The target was a resolvase HTH domain-containing protein from Lactobacillaceae.

Target sequence: MPVISNNMAKAIKRQRGELNLKVSDLAEQTNLSRFTLYRVLNGTGEYVTDKTYNALNEWLYQKL

Starting antibody Fv, numbered sequentially along each chain: VH: QVQLVQSGAEVKKPGASVKVSCKASGYTENDLGTHWVRQAPGQGLEWVGWIASEGPKTFYAQKFRGRVTMTRDTSISTAYMELSRLRSDDTAVYYCARGDIELRGLAFDYWGRGTLVTVSS VL: QAVLTQPPSVSGAPGQRVTISCTGSSSNIGAGNYVHWYQQLPGTAPKLLIYGNNNRHSGVPDRFSGSKSGTSASLAITGLQAEDEADYYCQSKGSNRRDPVFGGGTQLTVL

Predicted complex (target, then binder):
Amino acid sequence: MPVISNNMAKAIKRQRGELNLKVSDLAEQTNLSRFTLYRVLNGTGEYVTDKTYNALNEWLYQKL
Amino acid sequence: QVQLVQSGAEVKKPGASVKVSCKASGYTENDLGTHWVRQAPGQGLEWVGWIASEGPKTFYAQKFRGRVTMTRDTSISTAYMELSRLRSDDTAVYYCARGDIELRGLAFDYWGRGTLVTVSS
Amino acid sequence: QAVLTQPPSVSGAPGQRVTISCTGSSSNIGAGNYVHWYQQLPGTAPKLLIYGNNNRHSGVPDRFSGSKSGTSASLAITGLQAEDEADYYCQSKGSNRRDPVFGGGTQLTVL
């Protein structure tokens, strides 16, 4: 299972803030649950499904 | 510090395929995937595509769709670019590059030294 | 597709200031996409100079600066030195805000 690293989680939080997005907006854009997003964004080195990793990686790649 | 080490120069005939490798050493958590950029002799830089570091996702420039395949082997930190049905105008240096997620806009701050692919009849 | 346009060449004497333009369109630079600048010395891979429009990468002298306005960006080099003789590329994202696009490159000659 892939890992959302601490640095990746920090980059996602920063980019969400710069775009002025709520977690619910991020959930909509990534097609992920808010529960999954809170776990990833507040955790350290969280293991996730391939679906979750790909959604977050692709979102960050496109929004940075 | 990340270093990107690419495979050696290749000489191919038209119609053949080439597979270039890019191994990362000094791996960091700041990387989302590997870009491939080429440069024909005396010409500018041209983006070929990108492959995600962990997932199967790829994006290819429209010009290369149907001829390029990007893969990776995470166990040896290596990305691959395969270009098929080679033509003489595919002669170029092929670079791999990675961006640091801490740099705004995901600028390419890590580049391999390039792999010269020569296509000649 | 919109291509980022750079002058093919520019020149300047040591100590002078030169600028290199990068002209895009409303679909790329004008859509808010960041612009980055790379230096390429002969026979070498590109090296990042400026990222995110106006941020100098680590180790880049402060005589290099970048700016963006409207649909265009600019790289300025003051106090021109012989070692600045190189090719310079701008890079942004295309209209899909995903795929990198490069300018055609500018050959800088130091006289």

All structures and effects on binding were computed, not measured in experiments.

Carrying VH G55Q/L106V, the complex was predicted to be far less stable than with the starting design, which remained the baseline. In CDR-H3, VH L106 had packed against target Y61 and L64, while VH G55 in CDR-H2 had only grazed target N54. The mutant could not be placed reliably on the target. Valine may have been too short to replace leucine, but either substitution could have been responsible.

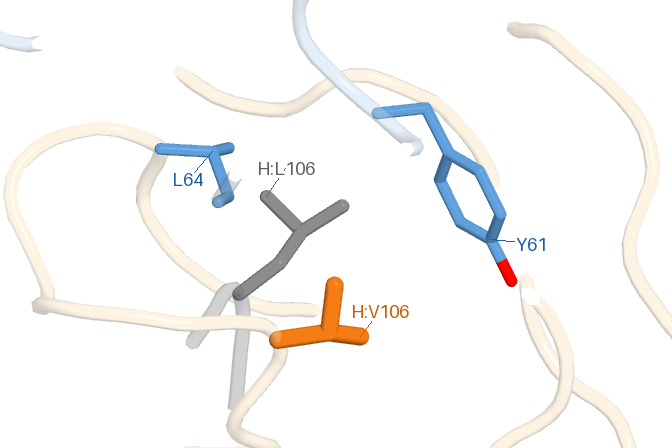
VH L106V is shown with the old side chain in gray, the new one in orange, and target Y61 and L64 in blue. Dashes in these pictures mark polar contacts in a single prediction; the discussion ignores those that don't recur across predictions.

If given VL Y34E, the binder was expected to hold the target less strongly than the baseline. This CDR-L1 tyrosine had lightly touched target E18 and L64, and glutamate kept only the touch on L64. A negative charge near acidic E18 and nonpolar L64 was plausibly unfavorable, and new packing by VH L32, W50 and P56 did not compensate.

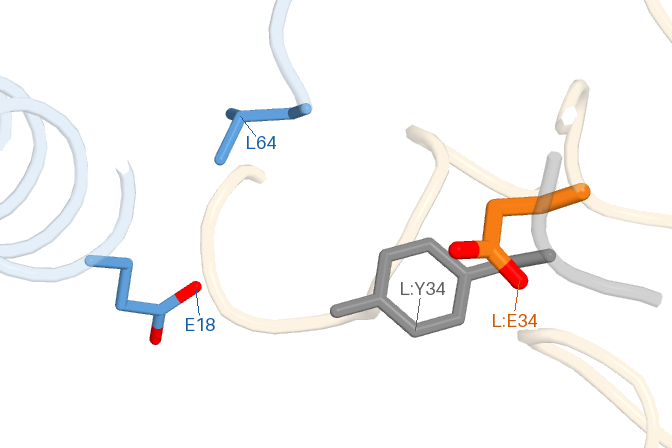
VL Y34E is shown beside target E18 and L64.

VH L32H was a large predicted loss for binding. The CDR-H1 leucine had rested against target N57, L60 and Y61, with its backbone hydrogen-bonded to N57. No dependable arrangement emerged for the mutant, so its contacts were unknown. A flat, polar imidazole presumably fitted poorly on a surface that had accommodated a branched hydrocarbon.

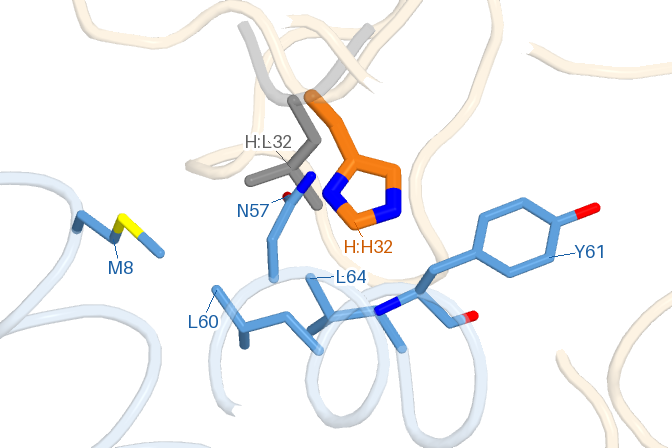
VH L32H is shown among target M8, N57, L60, Y61 and L64.

The VH L32V mutant probably bound less strongly than the baseline, according to the prediction. Valine preserved the backbone hydrogen bond and packing with target N57 but no longer reached L60 or Y61, and VL R98 also stopped packing against Y61. Hydrophobic character alone thus seemed insufficient here, and leucine's extra length appeared to matter.

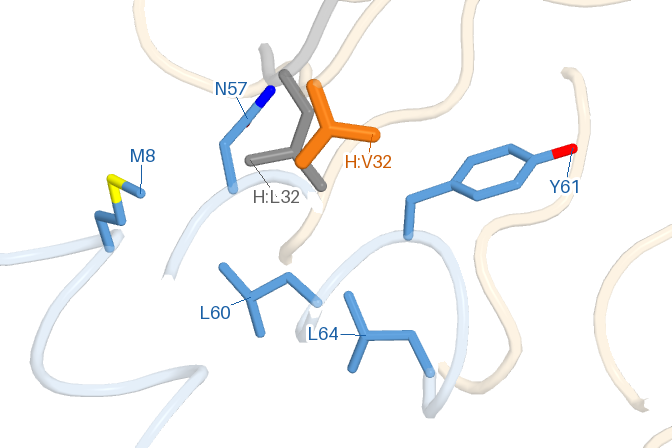
VH L32V appears with target M8, N57, L60, Y61 and L64.

The binder carrying VH E102Q roughly matched the baseline in computed binding and was not kept. The CDR-H3 glutamate had made only glancing contact with target N7 and R14, and glutamate brushed R14 alone. The negative charge apparently contributed little, despite the nearby arginine.

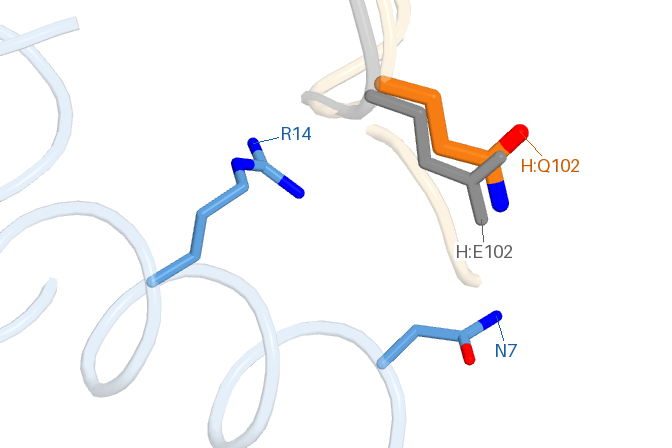
VH E102Q is drawn near target N7 and R14.

Upon VH L106P, the complex was predicted to form far less readily. Leucine had lain against target Y61 and L64, whereas the proline mutant had no trustworthy placement. Proline has a shorter reach and restricts the backbone, so it may have both removed packing and distorted CDR-H3.

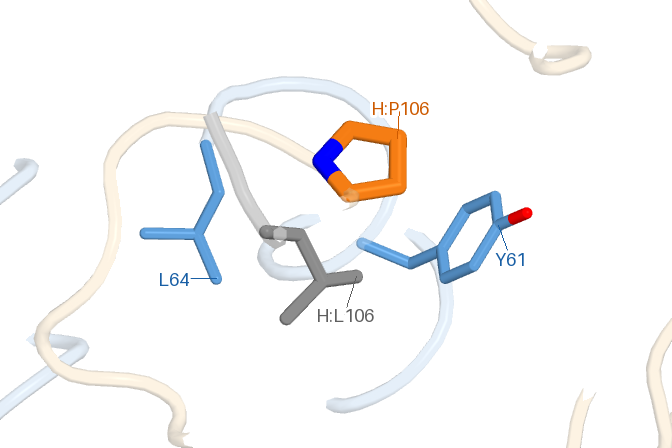
VH L106P is shown next to target Y61 and L64.

With VH I101V/E102Y, the modelled complex appeared less stable than the baseline. VH I101 had packed against target N7, A11 and L64; valine retained only A11, along with the backbone hydrogen bond to target R14. VH Y102 gained packing and a hydrogen bond with N7, plus a backbone hydrogen bond to R14. The lost isoleucine packing may have outweighed these gains, although the substitutions were not separated.

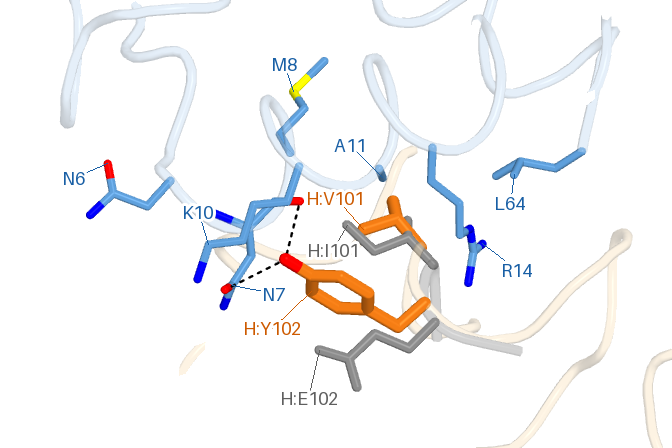
VH I101V/E102Y is shown with target residues including N7, A11, R14 and L64.

If edited by VH A52T/E54V in CDR-H2, the binder was expected to bind less strongly. VH T52, like the alanine before it, only skimmed the target. VH E54 had packed against target Y53, and valine added target P2 and D50 and a backbone hydrogen bond to N54. VL Y34 and R97 gained contacts too, but VH L32, F59 and I101 lost their packing with target L60, Y61 and L64, respectively. The gains seemed to come at the expense of more valuable hydrophobic contacts.

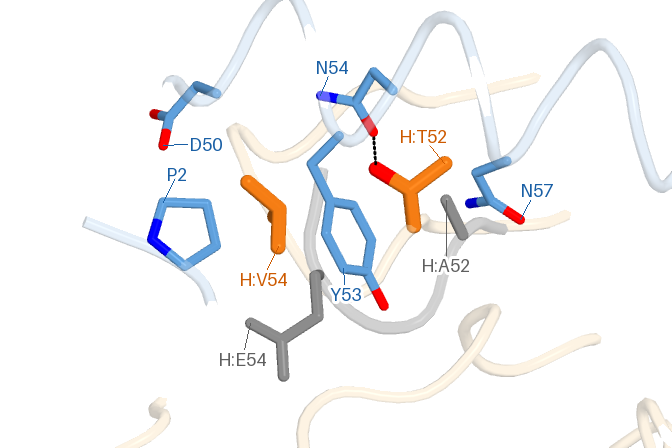
VH A52T/E54V appears beside target P2, D50, Y53, N54 and N57.

VH E54G was a predicted gain for binding and became the new baseline. Glycine gave up the glutamate's packing against target Y53 and only grazed Y53 and N54, so the contacts did not explain the improvement. Removing bulk or charge, or freeing the backbone, may have let CDR-H2 settle more comfortably.

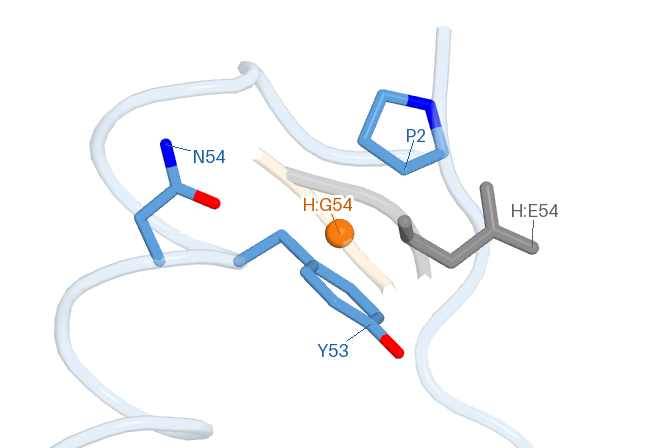
VH E54G is drawn with target P2, Y53 and N54.

The VH D31E mutant was predicted to bind about as strongly as the new baseline and was set aside. The CDR-H1 aspartate had lightly touched target Y53 and N57, while the longer glutamate found no lasting partner. Elsewhere, VL Y34 gained packing with target L64 and VH K57 lost it with target E58. VH position 31 appeared peripheral.

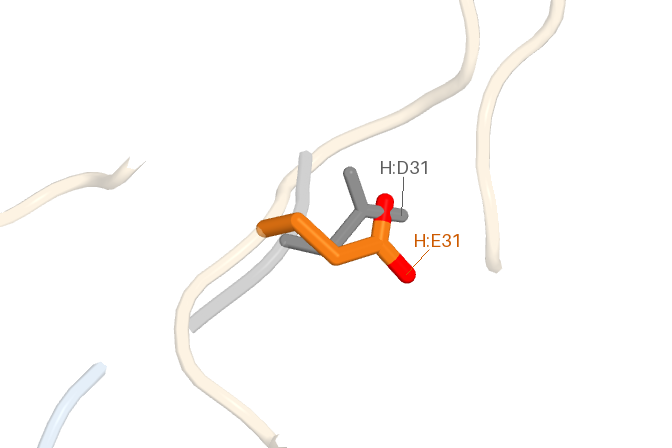
VH D31E is shown with no target residue close enough to draw.

The binder carrying VH R104K/VL G94A performed about like the baseline in computed binding, so the baseline stood. VH R104, which had formed a salt bridge with target E18 in the starting design, only brushed it in this baseline, and lysine made no persistent contact. Neither residue at VL position 94 in CDR-L3 engaged the target steadily. Such marginal positions plausibly tolerated conservative changes, although VH I101 lost packing with target M8.

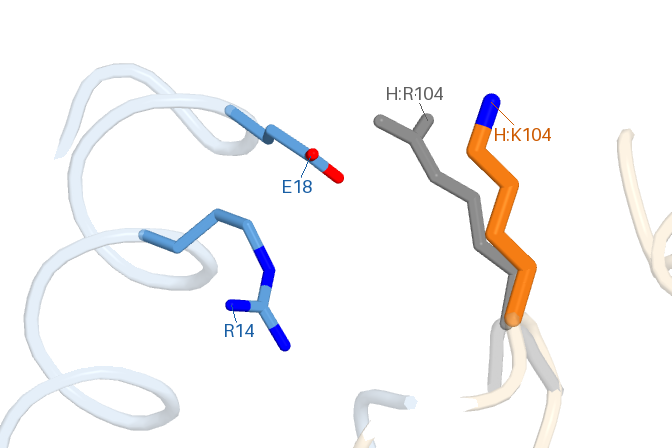
VH R104K is shown near target R14 and E18.

Upon VH G54L/G105D, the modelled complex formed less readily. Both glycines had scarcely met the target; now VH L54 packed against target P2 and Y53, and VH D105 in CDR-H3 against target L64. VH K57 gained a salt bridge with target E58, but VH L32 and VL R98 lost their packing with target Y61. Added bulk at either site may have shifted the binder off that tyrosine, and aspartate was chemically a poor partner for a leucine side chain.

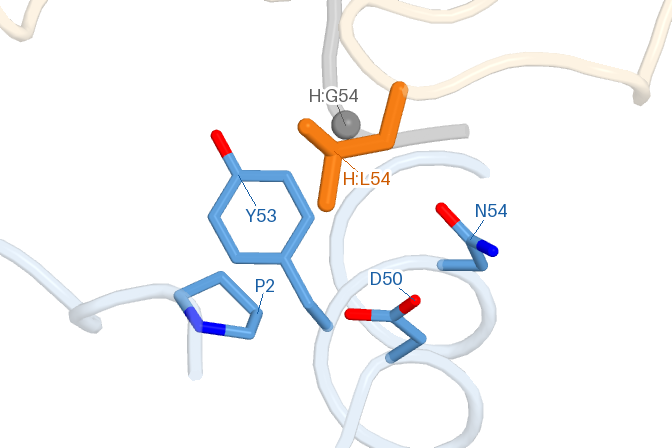
VH G54L appears with target P2, D50, Y53 and N54.

Carrying VH L106D, the complex appeared far less stable than the baseline in the prediction. Leucine had packed against target Y61, but aspartate only skirted Y61 and L64, and VL R98 lost its packing with Y61 as well. Moving a carboxylate from water into nonpolar surroundings is costly. Together with the proline mutant and the valine-containing pair, this suggested a need for a hydrophobic side chain with leucine's reach.

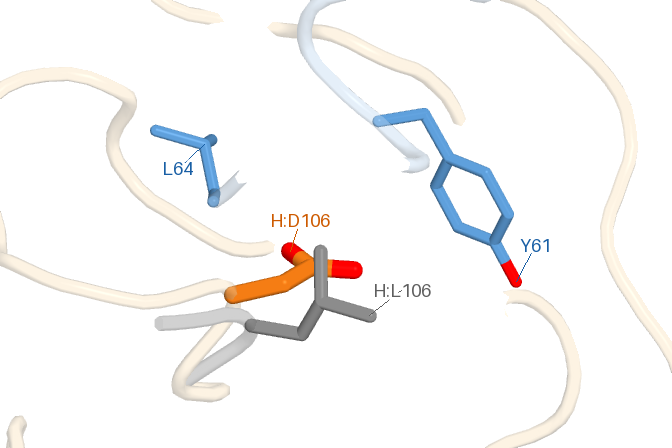
VH L106D is drawn beside target Y61 and L64.

If changed by VH K57Y, the binder was expected to bind far less strongly. The CDR-H2 lysine had packed against target E58. Tyrosine kept that contact, hydrogen-bonded to E58 and reached target N54, while VH W50 gained packing with target N57. However, VH L32 lost both its backbone hydrogen bond and its packing with N57, and VH I101 lost target L64. The ring may have displaced these anchors, besides removing a positive charge near E58.

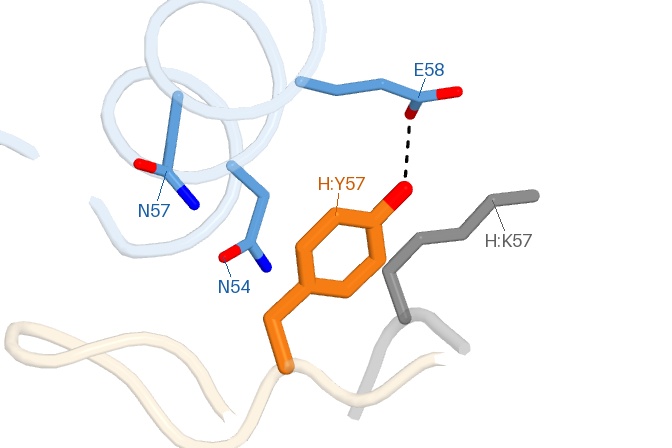
VH K57Y is shown with target N54, N57 and E58.

VL K93R was a computed gain for binding and joined VH E54G in the baseline. The CDR-L3 lysine had been in only faint contact with target Y61, Q62 and L64, whereas arginine hydrogen-bonded to the backbone of Y61 and L64. Its broad guanidinium group likely suited the carbonyls exposed at the end of the target's last helix. VH E102 also gained a backbone hydrogen bond to target R14 and VL Y34 packed against L64, though VL R98 lost packing with Y61.

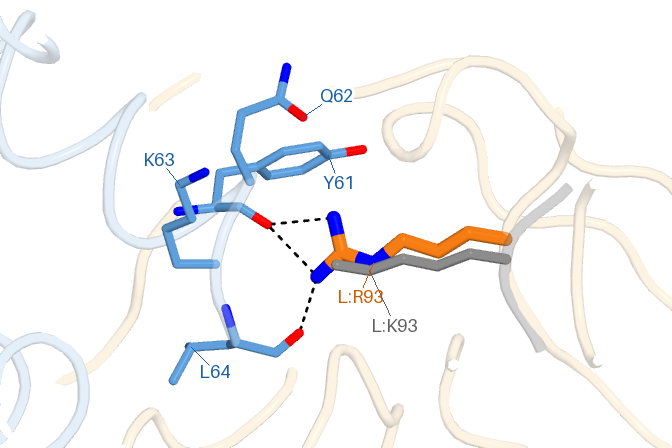
VL K93R appears beside target Y61, Q62, K63 and L64.

The VH S53T/VL R93K mutant probably bound less strongly, as modelled, and was not carried forward. VH S53 in CDR-H2 had hydrogen-bonded to target Y53, which threonine merely brushed. VL K93 kept the bond to the backbone of target Y61 but not that of L64. VH I101 and E102 lost their backbone bonds to target R14, while VH L106 gained packing with L64. The result fitted a preference for arginine at VL position 93, although threonine may have shared the blame.

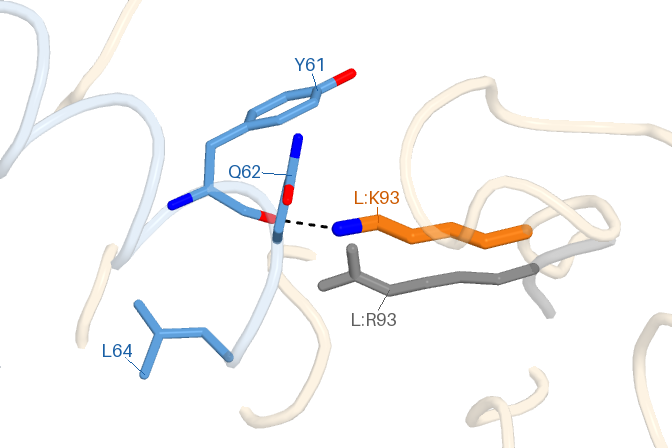
VL R93K is drawn with target Y61, Q62 and L64.

The binder carrying VH R104K/VL P100F outperformed the baseline in predicted binding, and both substitutions were kept. In CDR-L3, VL P100 had hardly reached target Y61, whereas phenylalanine packed against it. VH R104 had formed a salt bridge with target E18 while lying near the like-charged target R14; lysine engaged neither. VL R97 gained a hydrogen bond to the backbone of target L64, while VH N30 lost packing with target N7 and VH I101 and E102 lost their backbone bonds to R14. Aromatic packing was a plausible cause, as was relief of charge repulsion, but neither substitution was tested alone.

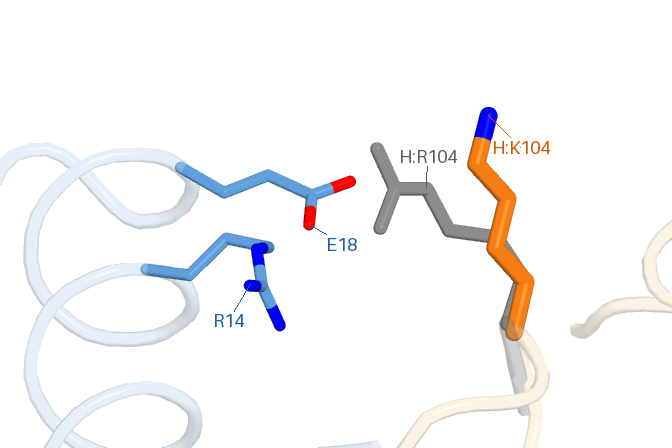
VH R104K appears alongside target R14 and E18.

The best design overall combined VH E54G/R104K with VL K93R/P100F. It had a confidently modelled interface and was predicted to bind far better than the start.

Final design: VH: QVQLVQSGAEVKKPGASVKVSCKASGYTENDLGTHWVRQAPGQGLEWVGWIASGGPKTFYAQKFRGRVTMTRDTSISTAYMELSRLRSDDTAVYYCARGDIELKGLAFDYWGRGTLVTVSS VL: QAVLTQPPSVSGAPGQRVTISCTGSSSNIGAGNYVHWYQQLPGTAPKLLIYGNNNRHSGVPDRFSGSKSGTSASLAITGLQAEDEADYYCQSRGSNRRDFVFGGGTQLTVL

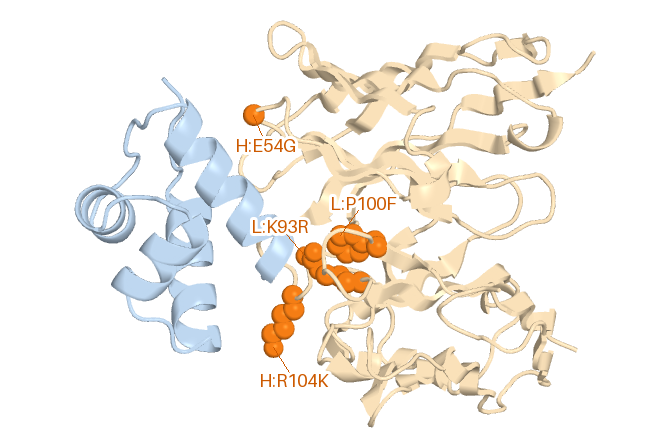
The whole final complex is shown with the target in pale blue, the binder in pale orange, and the side chains that differ from the start as orange spheres.

Taken together, the predictions favored a binder that enclosed the target's C-terminal helix, especially Y61. VH L32, H35, W50, F59 and L106 and VL F100 surrounded that tyrosine with aliphatic and aromatic side chains. Leucine was preferred at VH positions 32 and 106, and VH I101 linked target N7, M8 and A11 with L64. At the helix end, the predictions favored arginine at VL position 93, which joined VL R97 in hydrogen-bonding to the target backbone. Further hydrogen bonds ran from VH N30 and E102 to target N7, from VH S53 to target Y53, and from the VH L32 backbone to target N57. In CDR-H2, glycine did best at VH position 54 and lysine at 57, while VH positions 31, 102 and 104 tolerated conservative changes.

The predictions disfavored shorter or polar replacements for the two leucines, proline at VH position 106, tyrosine at VH position 57 and glutamate at VL position 34. They also argued against adding contacts at the rim when doing so loosened the packing on target N57, L60, Y61 or L64.